A phenylalanine sits on a helix of a bacterial YCII-related domain-containing protein, with leucines and acidic side chains for neighbours. That patch is the target for the antibody Fv followed here.

Target sequence: MKKYIFITPEGNTTAPNGDEVENMQVIGIVEEVADENEALKKLLLENDWIFDTEFNIAEFICHEII

Starting Fv: VH: QVQLVQSGAEVKKPGASVKVSCKASGYSFDFLSVHWVRQAPGQGLEWMGRIITYKGSTKYAPRLQDRVTMTRDTSTSTVYMELSSLRSEDTAVYYCARNNVLTNEILDVWGQGTTVTVSS VL: DVVMTQSPLSLPVTLGQPASISCKSSQSYSKGNGRKSLNWFQQRPGQSPRRLIYKISNRVSGVPDRFSGSGSGTDFTLKISRVEAEDVGVYYCMQRDDPLLTFGQGTRLEIK

Predicted starting complex, target first:
Amino acid sequence: MKKYIFITPEGNTTAPNGDEVENMQVIGIVEEVADENEALKKLLLENDWIFDTEFNIAEFICHEII
Amino acid sequence: QVQLVQSGAEVKKPGASVKVSCKASGYSFDFLSVHWVRQAPGQGLEWMGRIITYKGSTKYAPRLQDRVTMTRDTSTSTVYMELSSLRSEDTAVYYCARNNVLTNEILDVWGQGTTVTVSS
Amino acid sequence: DVVMTQSPLSLPVTLGQPASISCKSSQSYSKGNGRKSLNWFQQRPGQSPRRLIYKISNRVSGVPDRFSGSGSGTDFTLKISRVEAEDVGVYYCMQRDDPLLTFGQGTRLEIK
Repeated sequence: MKKYIFITPEGNTTAPNGDEVENMQVIGIVEEVADENEALKKLLLENDWIFDTEFNIAEFICHEII
Repeated sequence: QVQLVQSGAEVKKPGASVKVSCKASGYSFDFLSVHWVRQAPGQGLEWMGRIITYKGSTKYAPRLQDRVTMTRDTSTSTVYMELSSLRSEDTAVYYCARNNVLTNEILDVWGQGTTVTVSS
Repeated sequence: DVVMTQSPLSLPVTLGQPASISCKSSQSYSKGNGRKSLNWFQQRPGQSPRRLIYKISNRVSGVPDRFSGSGSGTDFTLKISRVEAEDVGVYYCMQRDDPLLTFGQGTRLEIK
């Protein structure tokens, strides 16, 4: 069983100079899954708020973590 | 191909309830975000609420939350919108629409609409 | 509560001429990732709405390139560079204000 983190490039933050800049944003972490497909399903099942946001699920970046 | 097929037109009296169905076909029903939007004759679009099909999780427009209920039946790939205590102002075409399941793009596919007429 | 205000509400246009529809939001858009998520929908007579533009300026696949969206802050615009007969219908802007979706009143485009 593996652990995965999901991040998005669609995040934004304010730089120290006041400019708005793009930034990677953590969507969530899922544990105890067999692979990335299971991880995505579990992420969506546990995080209903994703469906009410402007985040594009196809832009999520998935990484296995320890 | 992905389609949303709605139930047929309804004529109701004030005080009654109506339940409109929206059947998804063309692929998986598991993680749809299905919205309901209505349009009174000659008027604009009004969002009513949405249901996420996996758990049946709902959120409703505050103006309607006391009268609207959304449900789903995973065995038939169908969502339902029920509106109770009908008034003449509820006369409208009722649309279901879904977000794209892969991208989450809002209201990607629309049903054909269901006309509900409330008259005495 | 967000209010989306469209102008004009009625837009008679000569075939082949440009058209421009304005949409103004009553509140700053601050939900989600900080990007504006203004959508434009078209409803042809007797049909269901269809999405034309997402995230302010992106055309949905299959939408002709004569349609374009622009704007920032609270002010957004849909343009049709050369109006065709098939463009007759009502155009709606829509903004998400989690979890609510808010539509403008609509702009009826007609050929004069």

Antibody residues carry VH or VL, while target residues, such as that phenylalanine, Phe51, have no prefix. Numbering is sequential along each chain. Every structure and outcome here is a computed prediction, with no measured affinity behind it. Each mutant is made from, and compared with, the best design so far, called the reference.

## VH 31 and 33, VL 35

True or false: with VH Phe31Tyr, VH Ser33Thr and VL Arg35Ser, the Fv no longer binds as well as the starting design? True, it is predicted to bind less well.

VH Phe31 lies against Leu44, Leu45 and Phe51, and the tyrosine gives up Leu45. VH Thr33 only grazes Phe51, where serine packed, and VL Ser35 loses arginine's faint contacts. Looser hydrophobic packing may be the cost.

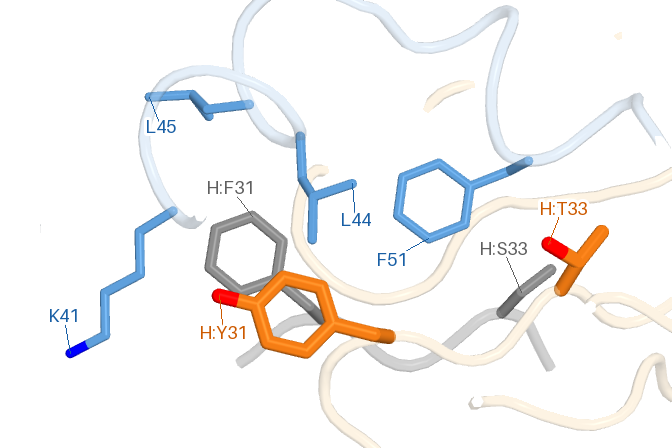
VH Phe31Tyr and Ser33Thr, with old side chains gray and new ones orange, beside the target's Leu44, Leu45 and Phe51 in blue. Each close-up shows one of several predicted models, with close polar atoms joined by dashes; the text follows the consensus of the predictions, so the two can differ.

## VH 54, VL 33 and 96

Do VH Tyr54Leu, VL Asn33Asp and VL Arg96Lys raise binding? They don't; they lower it in the prediction.

VH Leu54 reaches more hydrophobic surface, but VL Asp33 eases away from Phe55. In CDR-L3, VL Arg96 has a salt bridge to Glu54 and a hydrogen bond to the Thr53 backbone, whereas lysine only bonds to the Asp52 backbone. The VL losses plausibly outweigh the added packing.

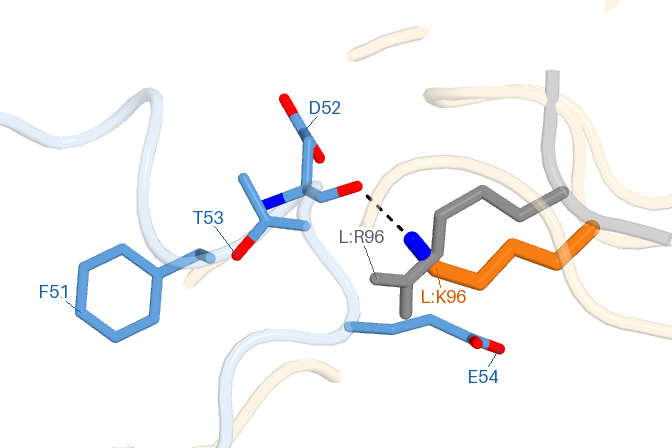
VL Arg96Lys beside Asp52, Thr53 and Glu54.

## VH 31, 54 and 55

Does the mutant with VH Phe31Tyr, Tyr54Leu and Lys55Ser bind more tightly than the reference? Yes, it is predicted to, and it becomes the new reference.

Where VH Tyr54 rested on Leu45 alone, leucine nestles among Lys41, Leu44, Leu45 and Phe51, suggesting that its branched shape fits this helical surface. VH Ser55 trades lysine's Leu45 contacts for a hydrogen bond to Asp48. VH Tyr31 keeps only Leu44, while VH Asp30 gains a salt bridge to Lys41.

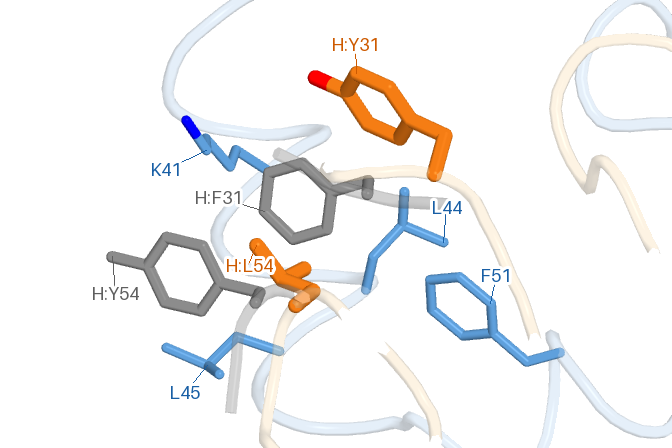
VH Phe31Tyr and Tyr54Leu with Lys41, Leu44, Leu45 and Phe51.

## VH 30, VL 33 and 98

If VH Asp30Trp, VL Asn33Ser and VL Asp98Asn went in, would the complex be more or less stable? Less stable, as modelled.

Tryptophan gives up the Lys41 salt bridge and merely brushes Phe51. VL Ser33 keeps Phe55 but loses Glu10. VL Asn98 removes a negative charge near Asp52, apparently too little to compensate.

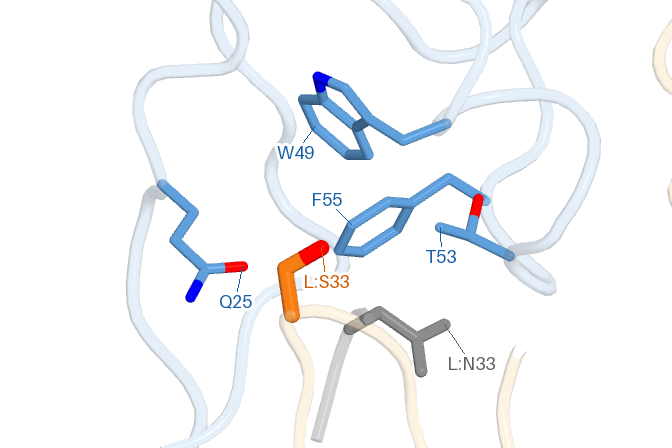
VL Asn33Ser near Trp49, Thr53 and Phe55, with the old binder laid onto the new pose.

## VH 31 and VL 99

With VH Tyr31Trp and VL Pro99Asn, is binding tightened or loosened? Loosened, by the look of the prediction.

Tryptophan adds Lys41 to the Leu44 contact, but VH Leu54 loses both and VH Ser55 lets go of Asp48. The larger ring may crowd CDR-H2. VL Asn99 also drops proline's light touch on Asp52.

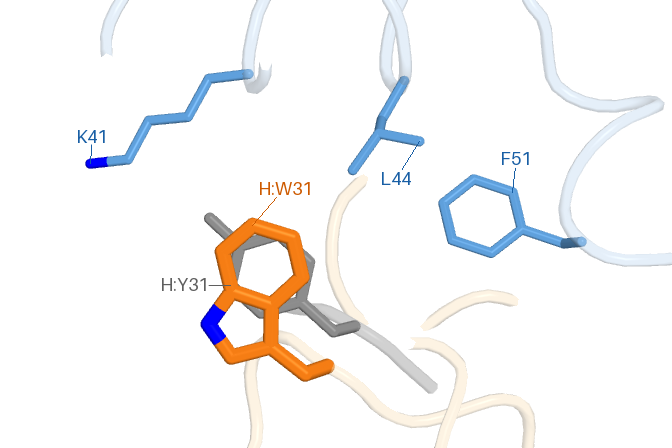
VH Tyr31Trp beside Lys41, Leu44 and Phe51.

## VH 31, VL 32, 33 and 99

Suppose VH Tyr31Phe came with VL Gly32Ser, Asn33Asp and Pro99Ala. Would this be a poorer binder? No, it is predicted to be about as good, and the reference stays.

Either ring at VH 31 meets Leu44. VL Asp33 loses Glu10 and Phe55, while VL Ser32 bonds to Glu20 and VL Ala99 settles against Asp52, so gains and losses may cancel.

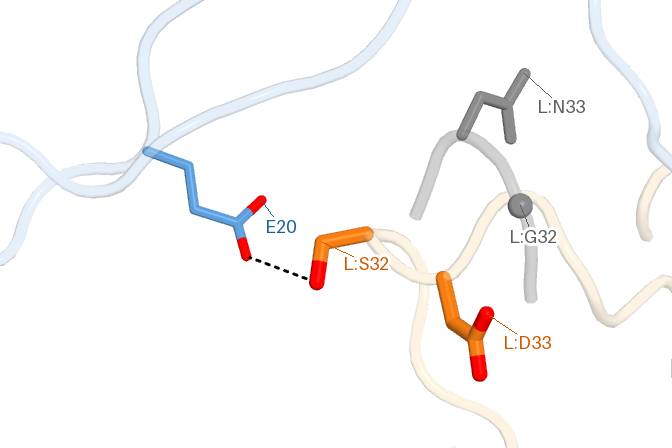
VL Asn33Asp and Gly32Ser near Glu20, with the old binder laid onto the new pose.

## VL 34 and 55

True or false: with VL Gly34Tyr and Lys55His, the Fv falls behind the reference? False; predicted binding is just as good, though neither mutation is kept.

Tyrosine lies against Glu54, where glycine had no lasting contact, and histidine loses lysine's slight touch on that residue. Extra contact here brings no evident net benefit.

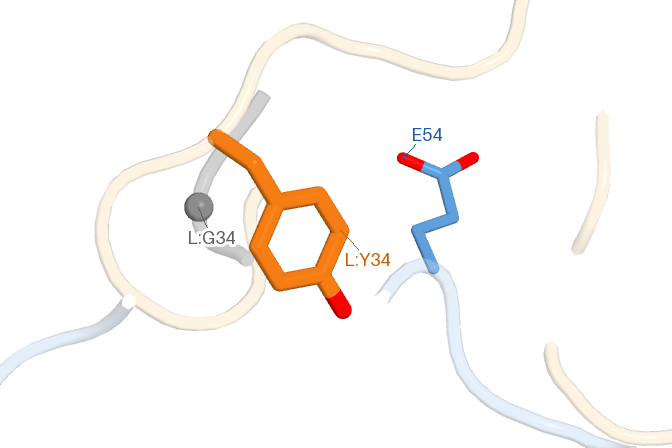
VL Gly34Tyr beside Glu54, with the old binder laid onto the new pose.

## VH 30, 50 and 55, VL 33

Do VH Asp30Leu, Arg50Ala and Ser55Glu, with VL Asn33Arg, raise binding? They don't; predicted binding falls sharply.

The mutant cannot be placed reliably on the target, so its contacts are unknown. It removes the side chains that form salt bridges to Lys41 and Asp52, and puts an acid where serine bonded to Asp48. Mismatched charge is a reasonable suspect, though no single mutation can be blamed.

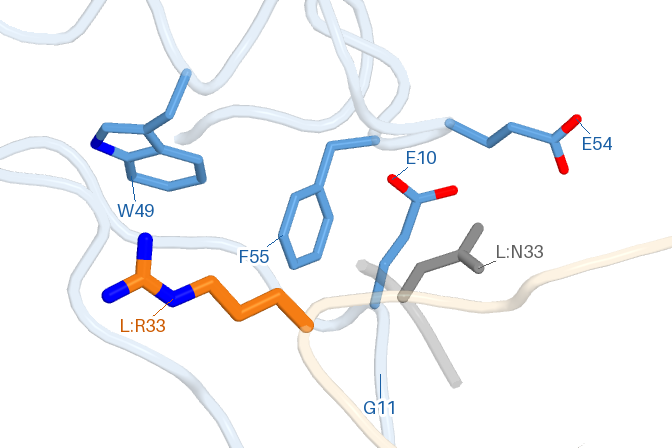
VL Asn33Arg near Glu10, Glu54 and Phe55, with the mutant laid onto the earlier design's pose.

## VH 57 and 101, VL 33 and 96

Does a mutant carrying VH Ser57Asp and Val101His, plus VL Asn33Asp and Arg96His, bind more tightly? No, less tightly, according to the prediction.

VH His101 adds a bond to the Phe51 backbone and contact with Ile57. However, VL His96 loses arginine's bond to the Thr53 backbone, VL Asp33 leaves Glu10 and Phe55, and VH Asp57 brings a like charge near Asp48. Together these may mask any gain.

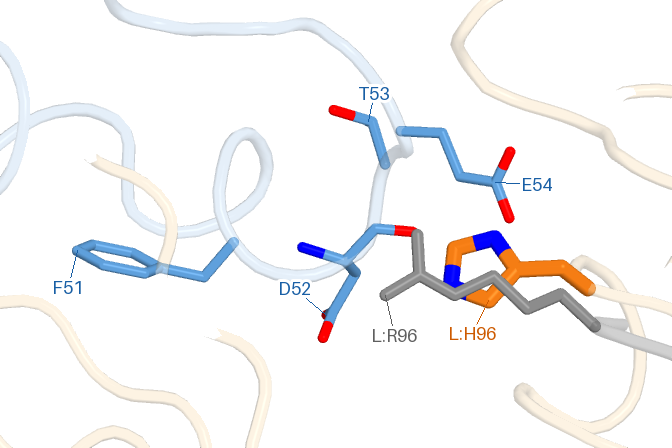
VL Arg96His beside Asp52, Thr53 and Glu54.

## VH 99 and 101, VL 32 and 35

If VH Asn99His and Val101Asn went in with VL Gly32Ser and Arg35Phe, would the complex be more or less stable? More stable, as computed, and this mutant becomes the reference.

VH Asn101 keeps valine's packing against Phe51, adds Ile57, and hydrogen-bonds to the backbone of both. Next door, VH Leu102 pairs its backbone with Ile57 and Ala58. VL Phe35 meets Glu10, Gly11, Glu54 and Phe55, where arginine had no stable contact. VH His99 only skims the target and VL Ser32 stays clear. Backbone pairing is an appealing explanation, but the mutations share the credit.

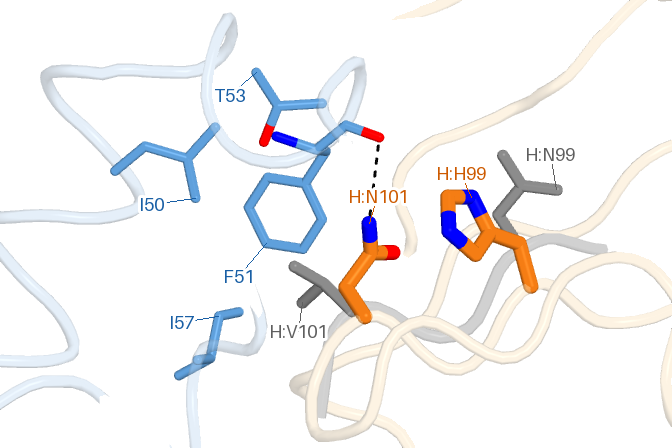
VH Val101Asn and Asn99His with Phe51, Thr53 and Ile57.

## VH 32 and 57

With VH Leu32Ser and Ser57Asn, is binding tightened or loosened? Tightened, going by the model, and both are carried into the new reference.

VH 32 grazes Phe51 before and after, and asparagine bonds to Asp48 as serine did. VH Ser55 gains some packing against Asp48, but the contacts don't fully explain the improvement.

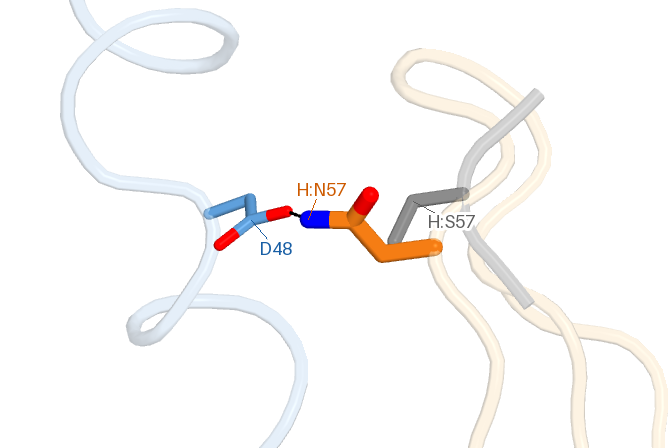
VH Ser57Asn beside Asp48.

## VH 50, VL 96 and 99

Suppose VH Arg50His, VL Arg96Glu and VL Pro99Lys were present. Would the Fv be a poorer binder? Yes, it is predicted to be.

VH His50 loses the salt bridge to Asp52, and VL Glu96 abandons Thr53 and Glu54. VL Lys99 makes its own bridge to Asp52, but seemingly cannot replace the arginines along this acidic stretch.

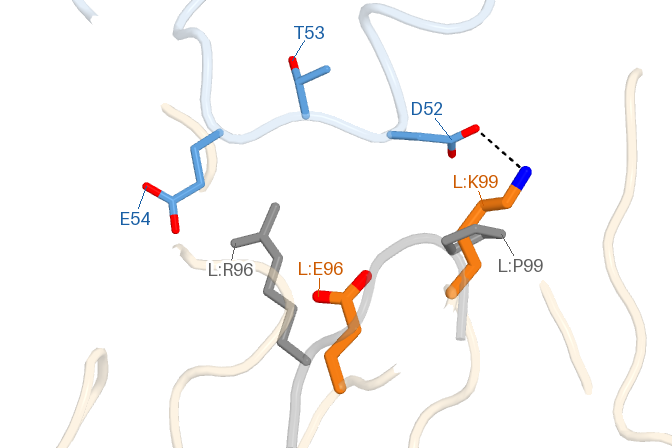
VL Pro99Lys and Arg96Glu with Asp52, Thr53 and Glu54.

## VH 101 and 102, VL 55

True or false: with VH Asn101Leu, VH Leu102Trp and VL Lys55Asn, binding no longer matches the reference? True, predicted binding is weaker.

Backbone pairing survives, and the new VH side chains reach Ile50 and Leu40. Leucine, though, cannot make asparagine's hydrogen bond to the Phe51 backbone, which may matter more. VH Leu54 also slips off Lys41, and VL Asn55 loses a faint Glu54 contact.

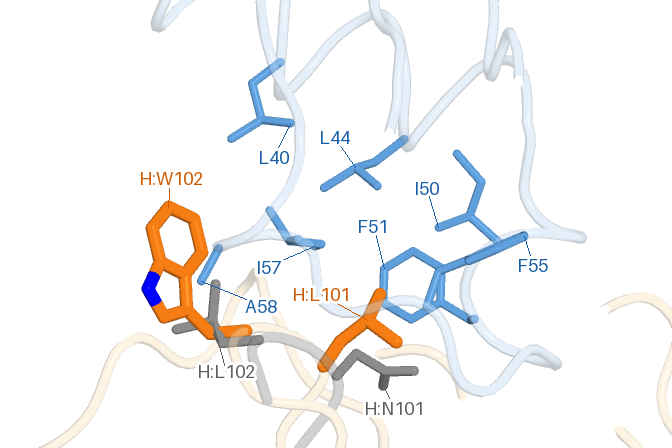
VH Asn101Leu and Leu102Trp with Leu40, Ile50, Phe51, Ile57 and Ala58.

## VH 31, 33 and 57

Do VH Tyr31Phe, Ser33Thr and Asn57Asp raise binding? They don't; predicted binding is flat, and the reference stands.

Phenylalanine covers Lys41, Leu40 and Leu44 as tyrosine does, so the hydroxyl looks dispensable. Threonine brushes Phe51. Aspartate swaps the hydrogen bond to Asp48 for a nearby like charge, with no net penalty that the contacts would lead one to expect.

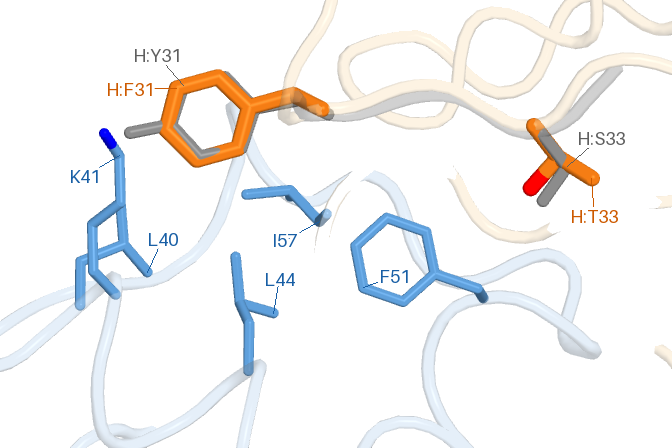
VH Tyr31Phe and Ser33Thr with Leu40, Lys41, Leu44 and Phe51.

## VL 31, 33 and 35

Does the mutant with VL Lys31Glu, Asn33Asp and Phe35Arg bind more tightly? No, about as tightly in the prediction, so it is set aside.

In the current reference, VL Phe35 no longer holds the target, and arginine there just grazes Glu54. VL Asp33 sheds only glancing contacts, and VL 31 stays clear either way. This stretch of CDR-L1 appears peripheral.

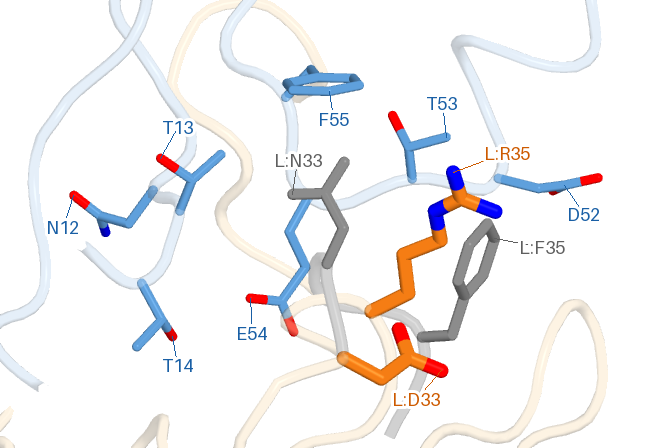
VL Phe35Arg and Asn33Asp near Asn12, Glu54 and Phe55.

## VH 52, 55 and 101

If VH Ile52Met, Ser55Thr and Asn101Asp went in, would the complex be more or less stable? Far less stable, as modelled.

Methionine keeps Phe51 but loses Asp48, and threonine rests on Leu45 instead of bonding to Asp48. Aspartate resembles asparagine in shape but lacks its amide donor, and the bond to the Phe51 backbone disappears. Weakening CDR-H2 and CDR-H3 together may explain the size of the drop.

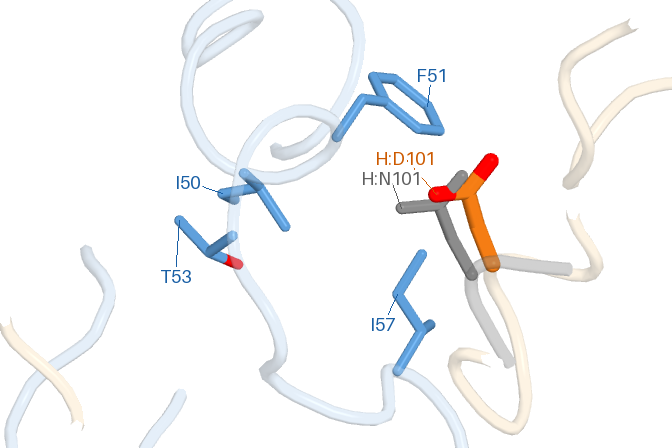
VH Asn101Asp with Ile50, Phe51 and Ile57.

## VH 33, 54 and 57, VL 35

With VH Ser33Thr, Leu54Asn and Asn57Asp, plus VL Phe35Tyr, is binding tightened or loosened? Loosened, the prediction suggests.

VH Asn54 retains Phe51 but loses Lys41, Leu44 and Leu45, and the salt bridge from VH Asp30 goes too. VH Thr33 and Asp57 were tolerated together earlier, and VL Tyr35 only skims the surface, so losing the leucine is the likeliest cause.

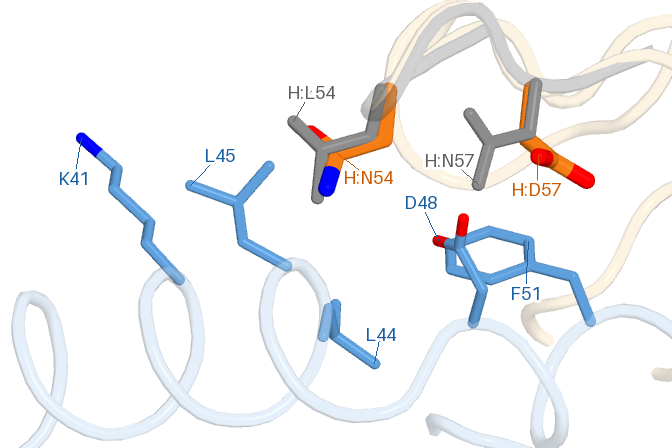
VH Leu54Asn and Asn57Asp with Lys41, Leu44, Leu45, Asp48 and Phe51.

## What the predictions favor

The best design overall is the reference completed by VH Leu32Ser and Ser57Asn. It also carries VH Phe31Tyr, Tyr54Leu, Lys55Ser, Asn99His and Val101Asn, and VL Gly32Ser and Arg35Phe. Its interface is modelled with confidence, and its predicted binding is far better than the starting design's.

Final Fv: VH: QVQLVQSGAEVKKPGASVKVSCKASGYSFDYSSVHWVRQAPGQGLEWMGRIITLSGNTKYAPRLQDRVTMTRDTSTSTVYMELSSLRSEDTAVYYCARHNNLTNEILDVWGQGTTVTVSS VL: DVVMTQSPLSLPVTLGQPASISCKSSQSYSKSNGFKSLNWFQQRPGQSPRRLIYKISNRVSGVPDRFSGSGSGTDFTLKISRVEAEDVGVYYCMQRDDPLLTFGQGTRLEIK

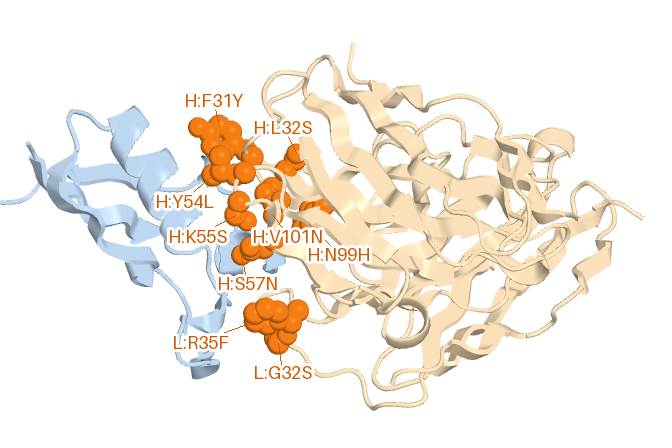
The final complex, with the target pale blue, the binder pale orange and side chains that differ from the start as orange spheres.

Because mutations always come in groups here, preferences at single positions are inferences. Against the helical surface from Leu40 to Phe51, the predictions favor leucine at VH 54 and tyrosine or phenylalanine at VH 31, with VH Asp30 pairing with Lys41. Around Asp48, they favor packing from VH Ile52 and small hydrogen-bond donors, serine at VH 55 and, less strictly, asparagine at VH 57.

Asp52 and Glu54 are best met by arginines at VH 50 and VL 96. The target's exposed backbone is held by CDR-H3, through asparagines at VH 101 and 104 and the main chain of VH Leu102.

VL 31 to 35 appears to tolerate considerable change. The predictions argue against replacing either arginine or VH Asp30, putting tryptophan at VH 31, making VH 54 small and polar, or giving up the side-chain donor at VH 101.